Researcher: An isoleucine with its backbone open for strand pairing marks this site on a STAS domain-containing protein from Bacteroidota.

The target sequence is MSLRITSCNNYFKLKGIFNKESMNVFKSEFENIFDHFSSLTINIEDIESMDSFGVNALAGLHEQSVSKNRKLSIIGLGCKDLYDHFKSNSAA

The starting minibinder is LSSNLPITFFFKPPPERKGNILEFEGLLYFQDPKTGKDEVASIEVTYDLKTKKATVTVKDEAFKRLSKKDQKYYIKELKEVVREYIKHEQQ

The two are predicted to dock like this:
């Protein structure tokens, strides 16, 4: 199942497969999201699978939130690589 | 509060449940004021379904170097995200 996004205000729920083919759908929803919201919650509990493109997309959203002094909350494991990305000592 | 400090946290659902208590685990990203670098702290939030009170524990020495005002900001925001999760997913 391809990536599907539903939302209620600033709470977004992602469902399906989050991979390279999902990038246009993701960009369409989130490209300038922090111009419209000071805080954003993304629930990925229902993501069935995620590859490196999905991980990098969420990491990029995090970088955007930091640069714009915004709040980002990610709820869900997604995959081990996503959690490990955020768990790592990224003090560099 | 004086700041809209950038905050990111990664939250491991589903929470573990022990009676009326939900136990949430996650990661908090914050900027160390001493070094200027991003830090990642392990966090725990407990939520009492009966009293609706949340308690936050942050397991990181760098977090304690934040001003008390900034610590309260992060703790408040962590509690709000747990409440928002419960609003949207547990009810």
């Amino acid at each position: 199942m391809s990536l599907r996004i539903t939302s209620c205000n600033n709470y977004f729920k992602l469902k399906g497969i989050f991979n390279k083919e999902s990038m246009n759908v993701f960009k369409s929803e989130f490209e300038n999201i922090f111009d419209h919201f000071s805080s954003l919650t993304i629930n990925i509990e229902d993501i069935e699978s995620m590859d490196s493109f999905g991980v990098n997309a969420l990491a990029g959203l995090h970088e955007q939130s930091v640069s714009k002094n915004r709040k980002l909350s990610i709820i869900g494991l997604g995959c081990k690589d996503l959690y490990d990305h955020f768990k790592s000592n990224s003090a560099a | 509060l004086s700041s809209n400090l950038p905050i990111t946290f990664f939250f491991k659902p589903p929470p573990e449940r022990k009676g009326n208590i939900l136990e949430f685990e996650g990661l908090l990203y914050f900027q160390d004021p001493k070094t200027g670098k991003d830090e990642v702290a392990s966090i725990e939030v407990t939520y009492d379904l009966k009293t609706k009170k949340a308690t936050v524990t942050v397991k990181d020495e760098a977090f304690k170097r934040l001003s008390k005002k900034d610590q309260k900001y992060y703790i408040k925001e962590l509690k709000e995200v747990v409440r928002e999760y419960i609003k949207h997913e547990q009810q």

How do they meet?

Modeller: All structures and outcomes here are computed, not measured, so real binding may differ. The binder's first strand pairs with that isoleucine, target I74, and with L72. Its third strand faces the target's helices, while its second helix covers the target's sheet.

Researcher: What does Y to Q at position 29, in the binder's third strand, do?

Modeller: The modelled interface is about as good, so the starting design stays. Tyrosine lies against target H62 and F86 and hydrogen-bonds to the F86 backbone. Glutamine only grazes them, suggesting the ring is dispensable here.

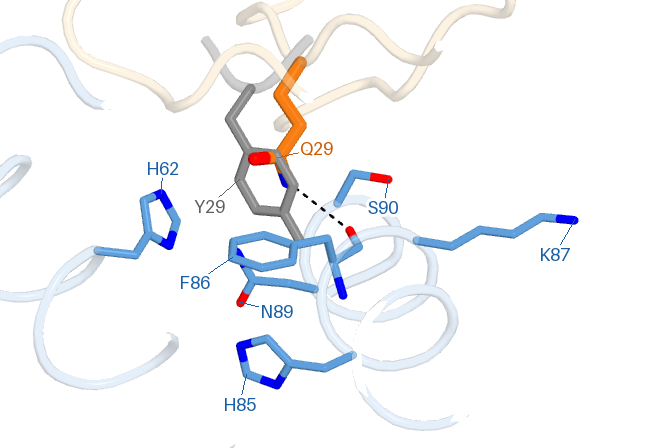
Y to Q at position 29, old side chain gray and new orange, with target residues including H62 and F86 in blue. Dashes in these pictures mark polar contacts in a single prediction; the text goes by what most predictions agree on, which may be fewer bonds.

Researcher: And Y to P at position 85, in the second helix?

Modeller: That is expected to hurt. Tyrosine hydrogen-bonds to target E45 and rests on I75. The proline variant cannot be placed reliably; proline lacks the hydroxyl and may distort the helix.

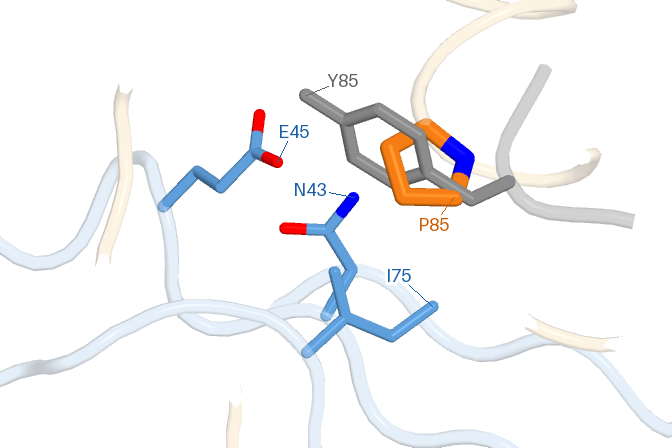
Y to P at position 85, with target N43, E45 and I75.

Researcher: N to Q at position 4, in the opening loop?

Modeller: Predicted affinity is essentially unchanged, and the mutation is not kept. Asparagine skims target N69, and the longer glutamine merely brushes that residue and its surroundings.

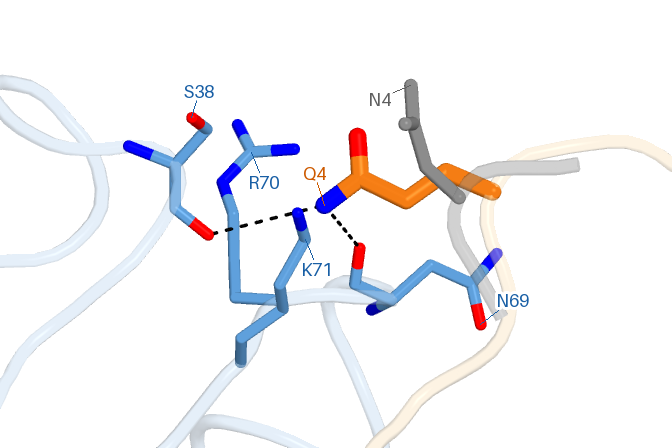
N to Q at position 4, with target S38, N69, R70 and K71.

Researcher: What about F to W at position 9, K to L at 12 and Y to K at 85 together?

Modeller: The step is computed to be unfavorable. Originally, binder F9 touches target S73, loop residue K12 hardly engages, and Y85 bonds to target E45. The variant's placement is too uncertain to assign blame.

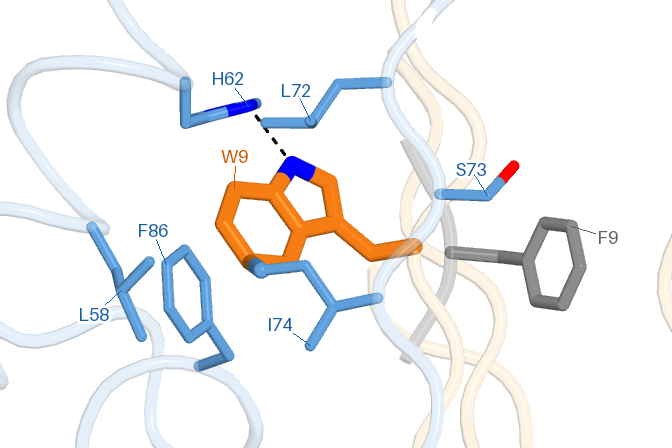
F to W at position 9, with target residues including L72, S73 and I74.

Researcher: F to I at position 9 alone, in the first strand?

Modeller: The modelled interface improves, making this the best design so far. Both residues pair with the backbone of target L72 and I74 and touch S73, so those contacts don't explain it. Isoleucine's branched shape may favor the strand conformation.

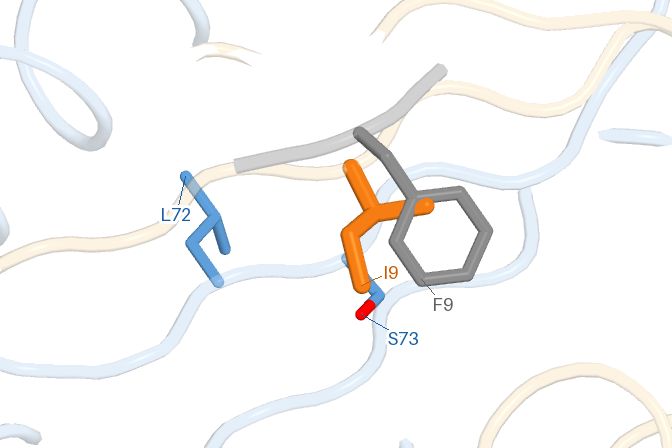
F to I at position 9, with target L72 and S73.

Researcher: Along that strand, F to L at position 11?

Modeller: It is expected to enhance affinity greatly, and is carried forward. Backbone bonds to target I74 and G76 persist, and leucine nestles against I75, which phenylalanine misses in this background. The flexible aliphatic chain probably fits better.

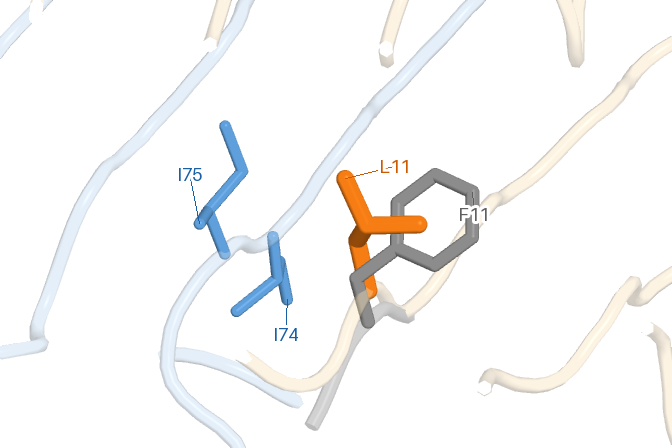
F to L at position 11, with target I74 and I75.

Researcher: Suppose we combine I to F at position 9, F to N at 10 and E to R at 80.

Modeller: The modelled interface deteriorates sharply. Position 9 loses its backbone bond to target L72, and position 10 loses target F86. Helix position 80 stays peripheral. This step cannot separate their effects.

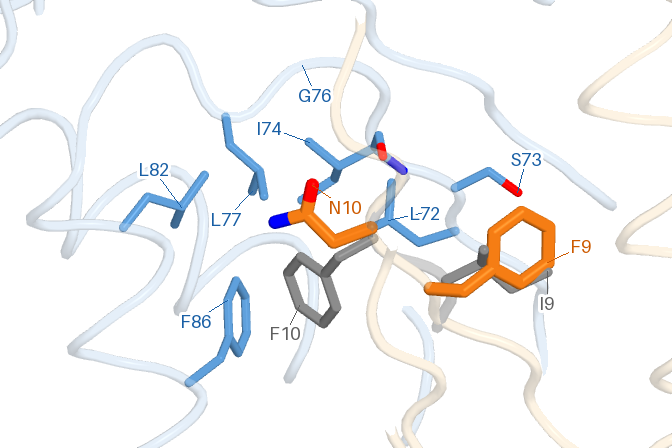
I to F at position 9 and F to N at 10, with target residues including L72 and F86.

Researcher: G to W at position 26, in the third strand?

Modeller: That is computed to be strongly unfavorable. Neither residue consistently touches the target, yet binder P6, I7 and T8 all lose contacts. The bulky ring may disturb the binder's fold and shift its first strand.

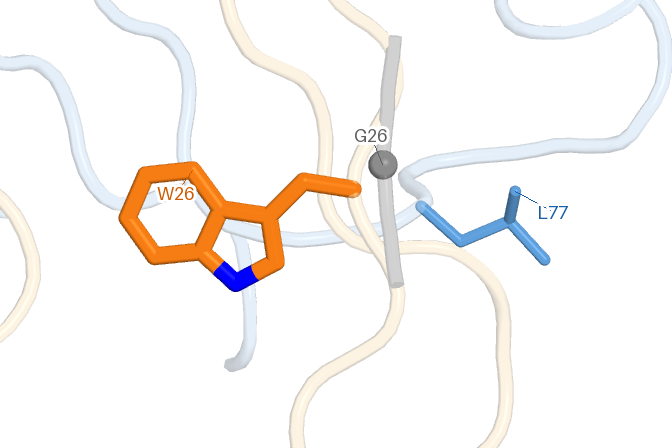
G to W at position 26, with target L77.

Researcher: How does I to R at position 9 fare?

Modeller: It is expected to reduce affinity substantially. Arginine keeps the local pairing and adds a hydrogen bond to target S73, but bonds to target R70 and K71 disappear, and binder F10 leaves target F86. Accommodating the long, charged chain may displace its neighbors.

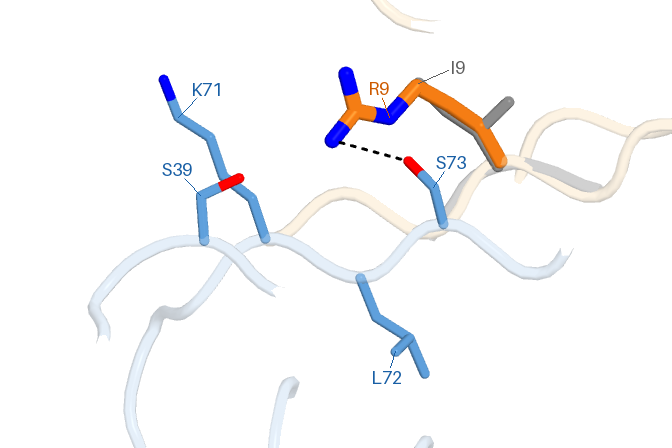
I to R at position 9, with target S39, K71, L72 and S73.

Researcher: Take I to N at position 7, T to I at 8 and L to F at 11.

Modeller: Together they are expected to hurt badly. Position 7 gives up backbone bonds to target R70 and L72, position 8 its hydrogen bond to H62, and position 11 its contact with I75. Any of these first-strand losses could contribute.

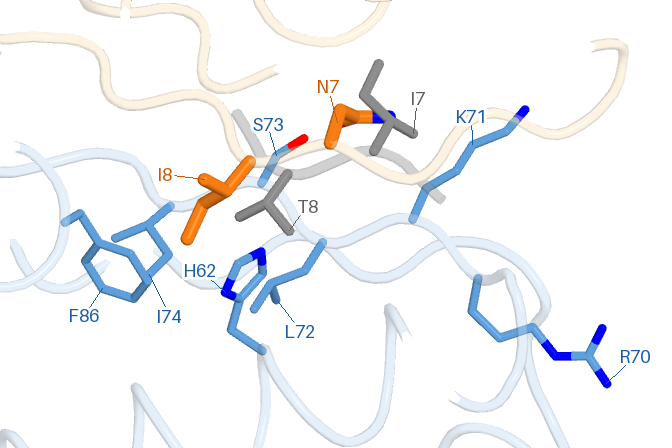
I to N at position 7 and T to I at 8, with target residues including H62, R70 and L72.

Researcher: F to G at position 10?

Modeller: The modelled interface deteriorates markedly. Phenylalanine fills a hydrophobic patch formed by target I74, L77 and F86. Glycine scarcely reaches it and may also loosen the strand.

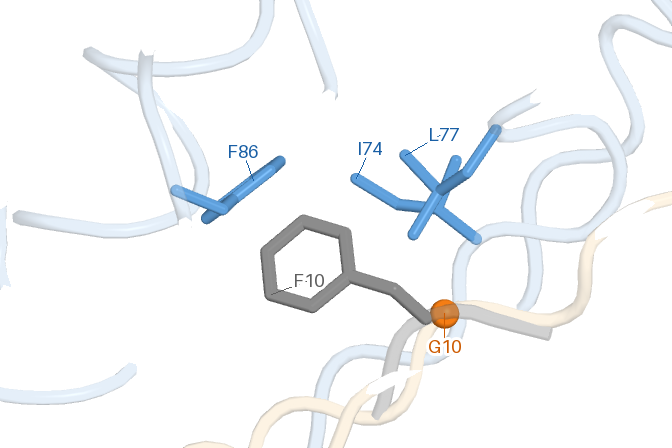
F to G at position 10, with target I74, L77 and F86.

Researcher: And I to F at position 9 by itself?

Modeller: The reversal is computed to be highly unfavorable. The backbone bond to target I74 survives, but the L72 bond and S73 contact go. With binder L11 present, the ring seems to fit the paired strand poorly.

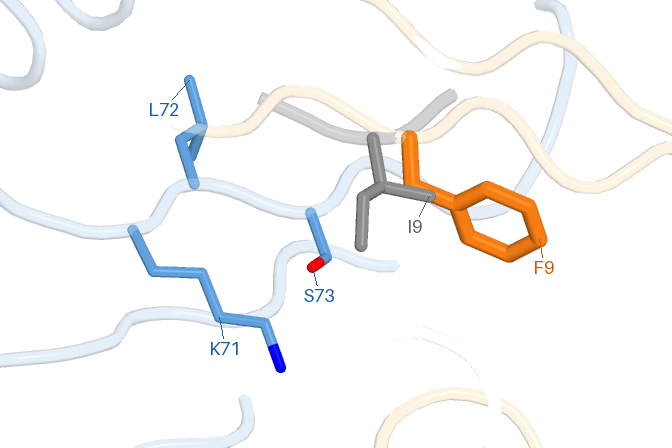
I to F at position 9, with target K71, L72 and S73.

Researcher: What of L to V at position 11?

Modeller: This is expected to reduce affinity greatly. Valine retains both backbone bonds but loses target I75, probably because it is shorter. Like the phenylalanine comparison, this suggests shape matters beyond hydrophobicity.

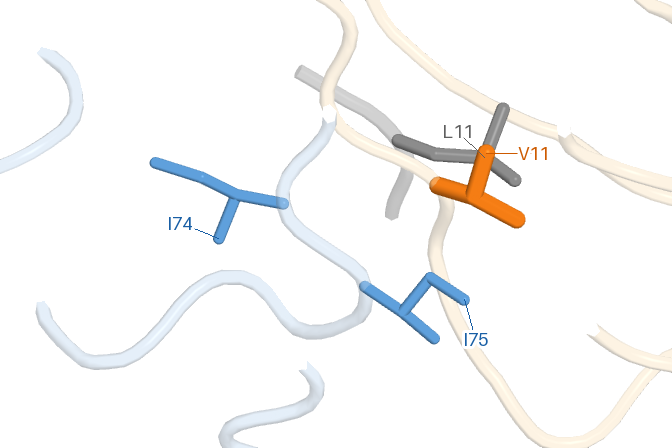
L to V at position 11, with target I74 and I75.

Researcher: F to N at position 10 on its own?

Modeller: It is expected to hurt considerably. The small polar amide only grazes target I74 and L77 and misses F86. As with glycine, the patch apparently lacks enough nonpolar cover.

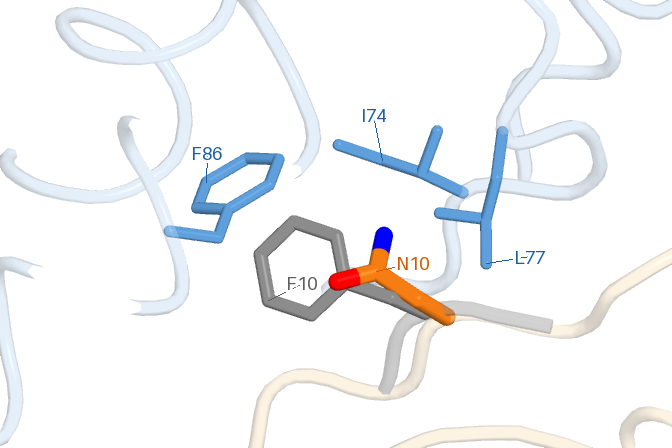
F to N at position 10, with target I74, L77 and F86.

Researcher: Consider L to K at position 5, P to A at 13 and H to W at 88.

Modeller: The step is computed to be favorable, and all three join the best design so far. In the loops, position 5 still skims target N69 and R70, while position 13 keeps target E45 but loses I75 and G76. On the helix, tryptophan meets target C8 and Y11 as histidine does. Its broader ring may cover them better, but no mutation is isolated.

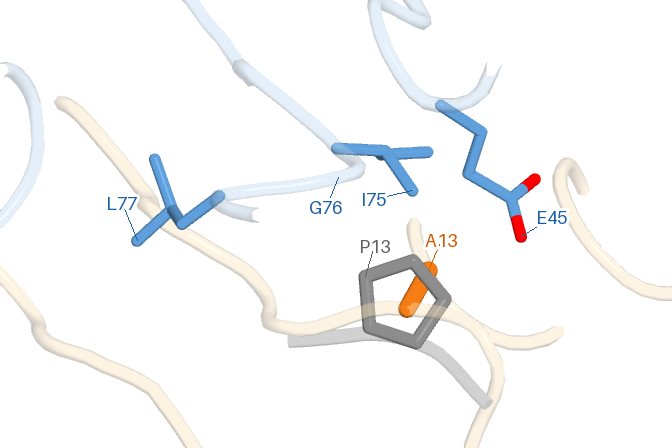
P to A at position 13, with target E45, I75, G76 and L77.

Researcher: I to L at position 9, Y to G at 29 and Y to F at 85?

Modeller: The modelled interface deteriorates severely. Leucine preserves isoleucine's contacts, but glycine abandons target H62 and V66, and phenylalanine, lacking a hydroxyl, loses target E45. Their separate shares are unknown.

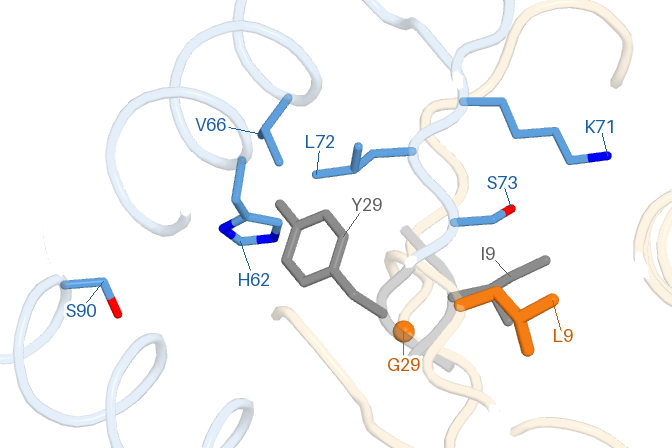
I to L at position 9 and Y to G at 29, with target residues including H62, V66 and S73.

Researcher: V to K at position 81, in the second helix?

Modeller: That is expected to reduce affinity. Valine sits against target S73 and I75. Lysine keeps S73 and gains a hydrogen bond to target T41, which apparently fails to repay losing the nonpolar I75 contact.

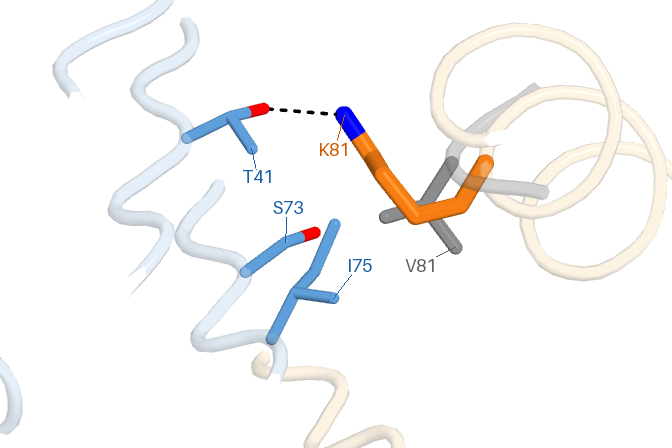
V to K at position 81, with target T41, S73 and I75.

Researcher: How about I to Q at position 9, F to T at 10 and E to L at 89?

Modeller: The combination is computed to be very unfavorable. Glutamine adds a bond to target S73, but threonine loses target I74. On the helix, leucine forfeits glutamate's salt bridge to target K13 and hydrogen bonds to Y11 and N43. No single cause can be picked out.

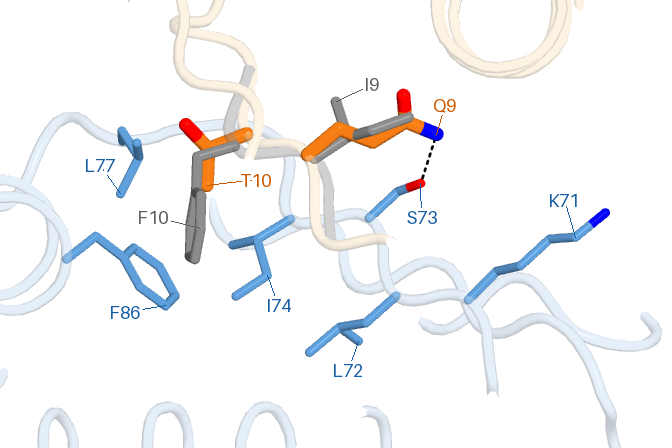
I to Q at position 9 and F to T at 10, with target residues including S73, I74 and F86.

Researcher: Which design comes out best overall?

Modeller: The one carrying K5, I9, L11, A13 and W88. Its interface is confidently modelled and predicted to be far better than the start's.

Its sequence is LSSNKPITIFLKAPPERKGNILEFEGLLYFQDPKTGKDEVASIEVTYDLKTKKATVTVKDEAFKRLSKKDQKYYIKELKEVVREYIKWEQQ

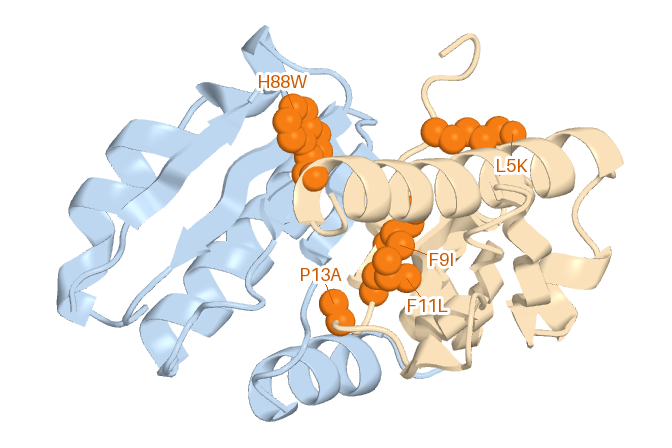
The final complex, target pale blue and binder pale orange, with side chains that differ from the start as orange spheres.

Researcher: So what does this target want from a binder?

Modeller: The predictions favor a strand whose positions 7, 9 and 11 pair with the target backbone from R70 to G76. Along it, they prefer isoleucine at 9, phenylalanine at 10 against target I74 and F86, and leucine at 11 reaching target I75.

On the helix, they favor a compact nonpolar residue at 81 and tyrosine at 85 facing target E45. Binder W88 over target C8 and Y11, and binder E89 beside target K13, have support only from combined steps.

They disfavor bulk at binder position 26, phenylalanine or arginine at 9, small or polar residues at 10, valine or phenylalanine at 11, proline at 85, and hydrogen bonds gained at the cost of hydrophobic contact.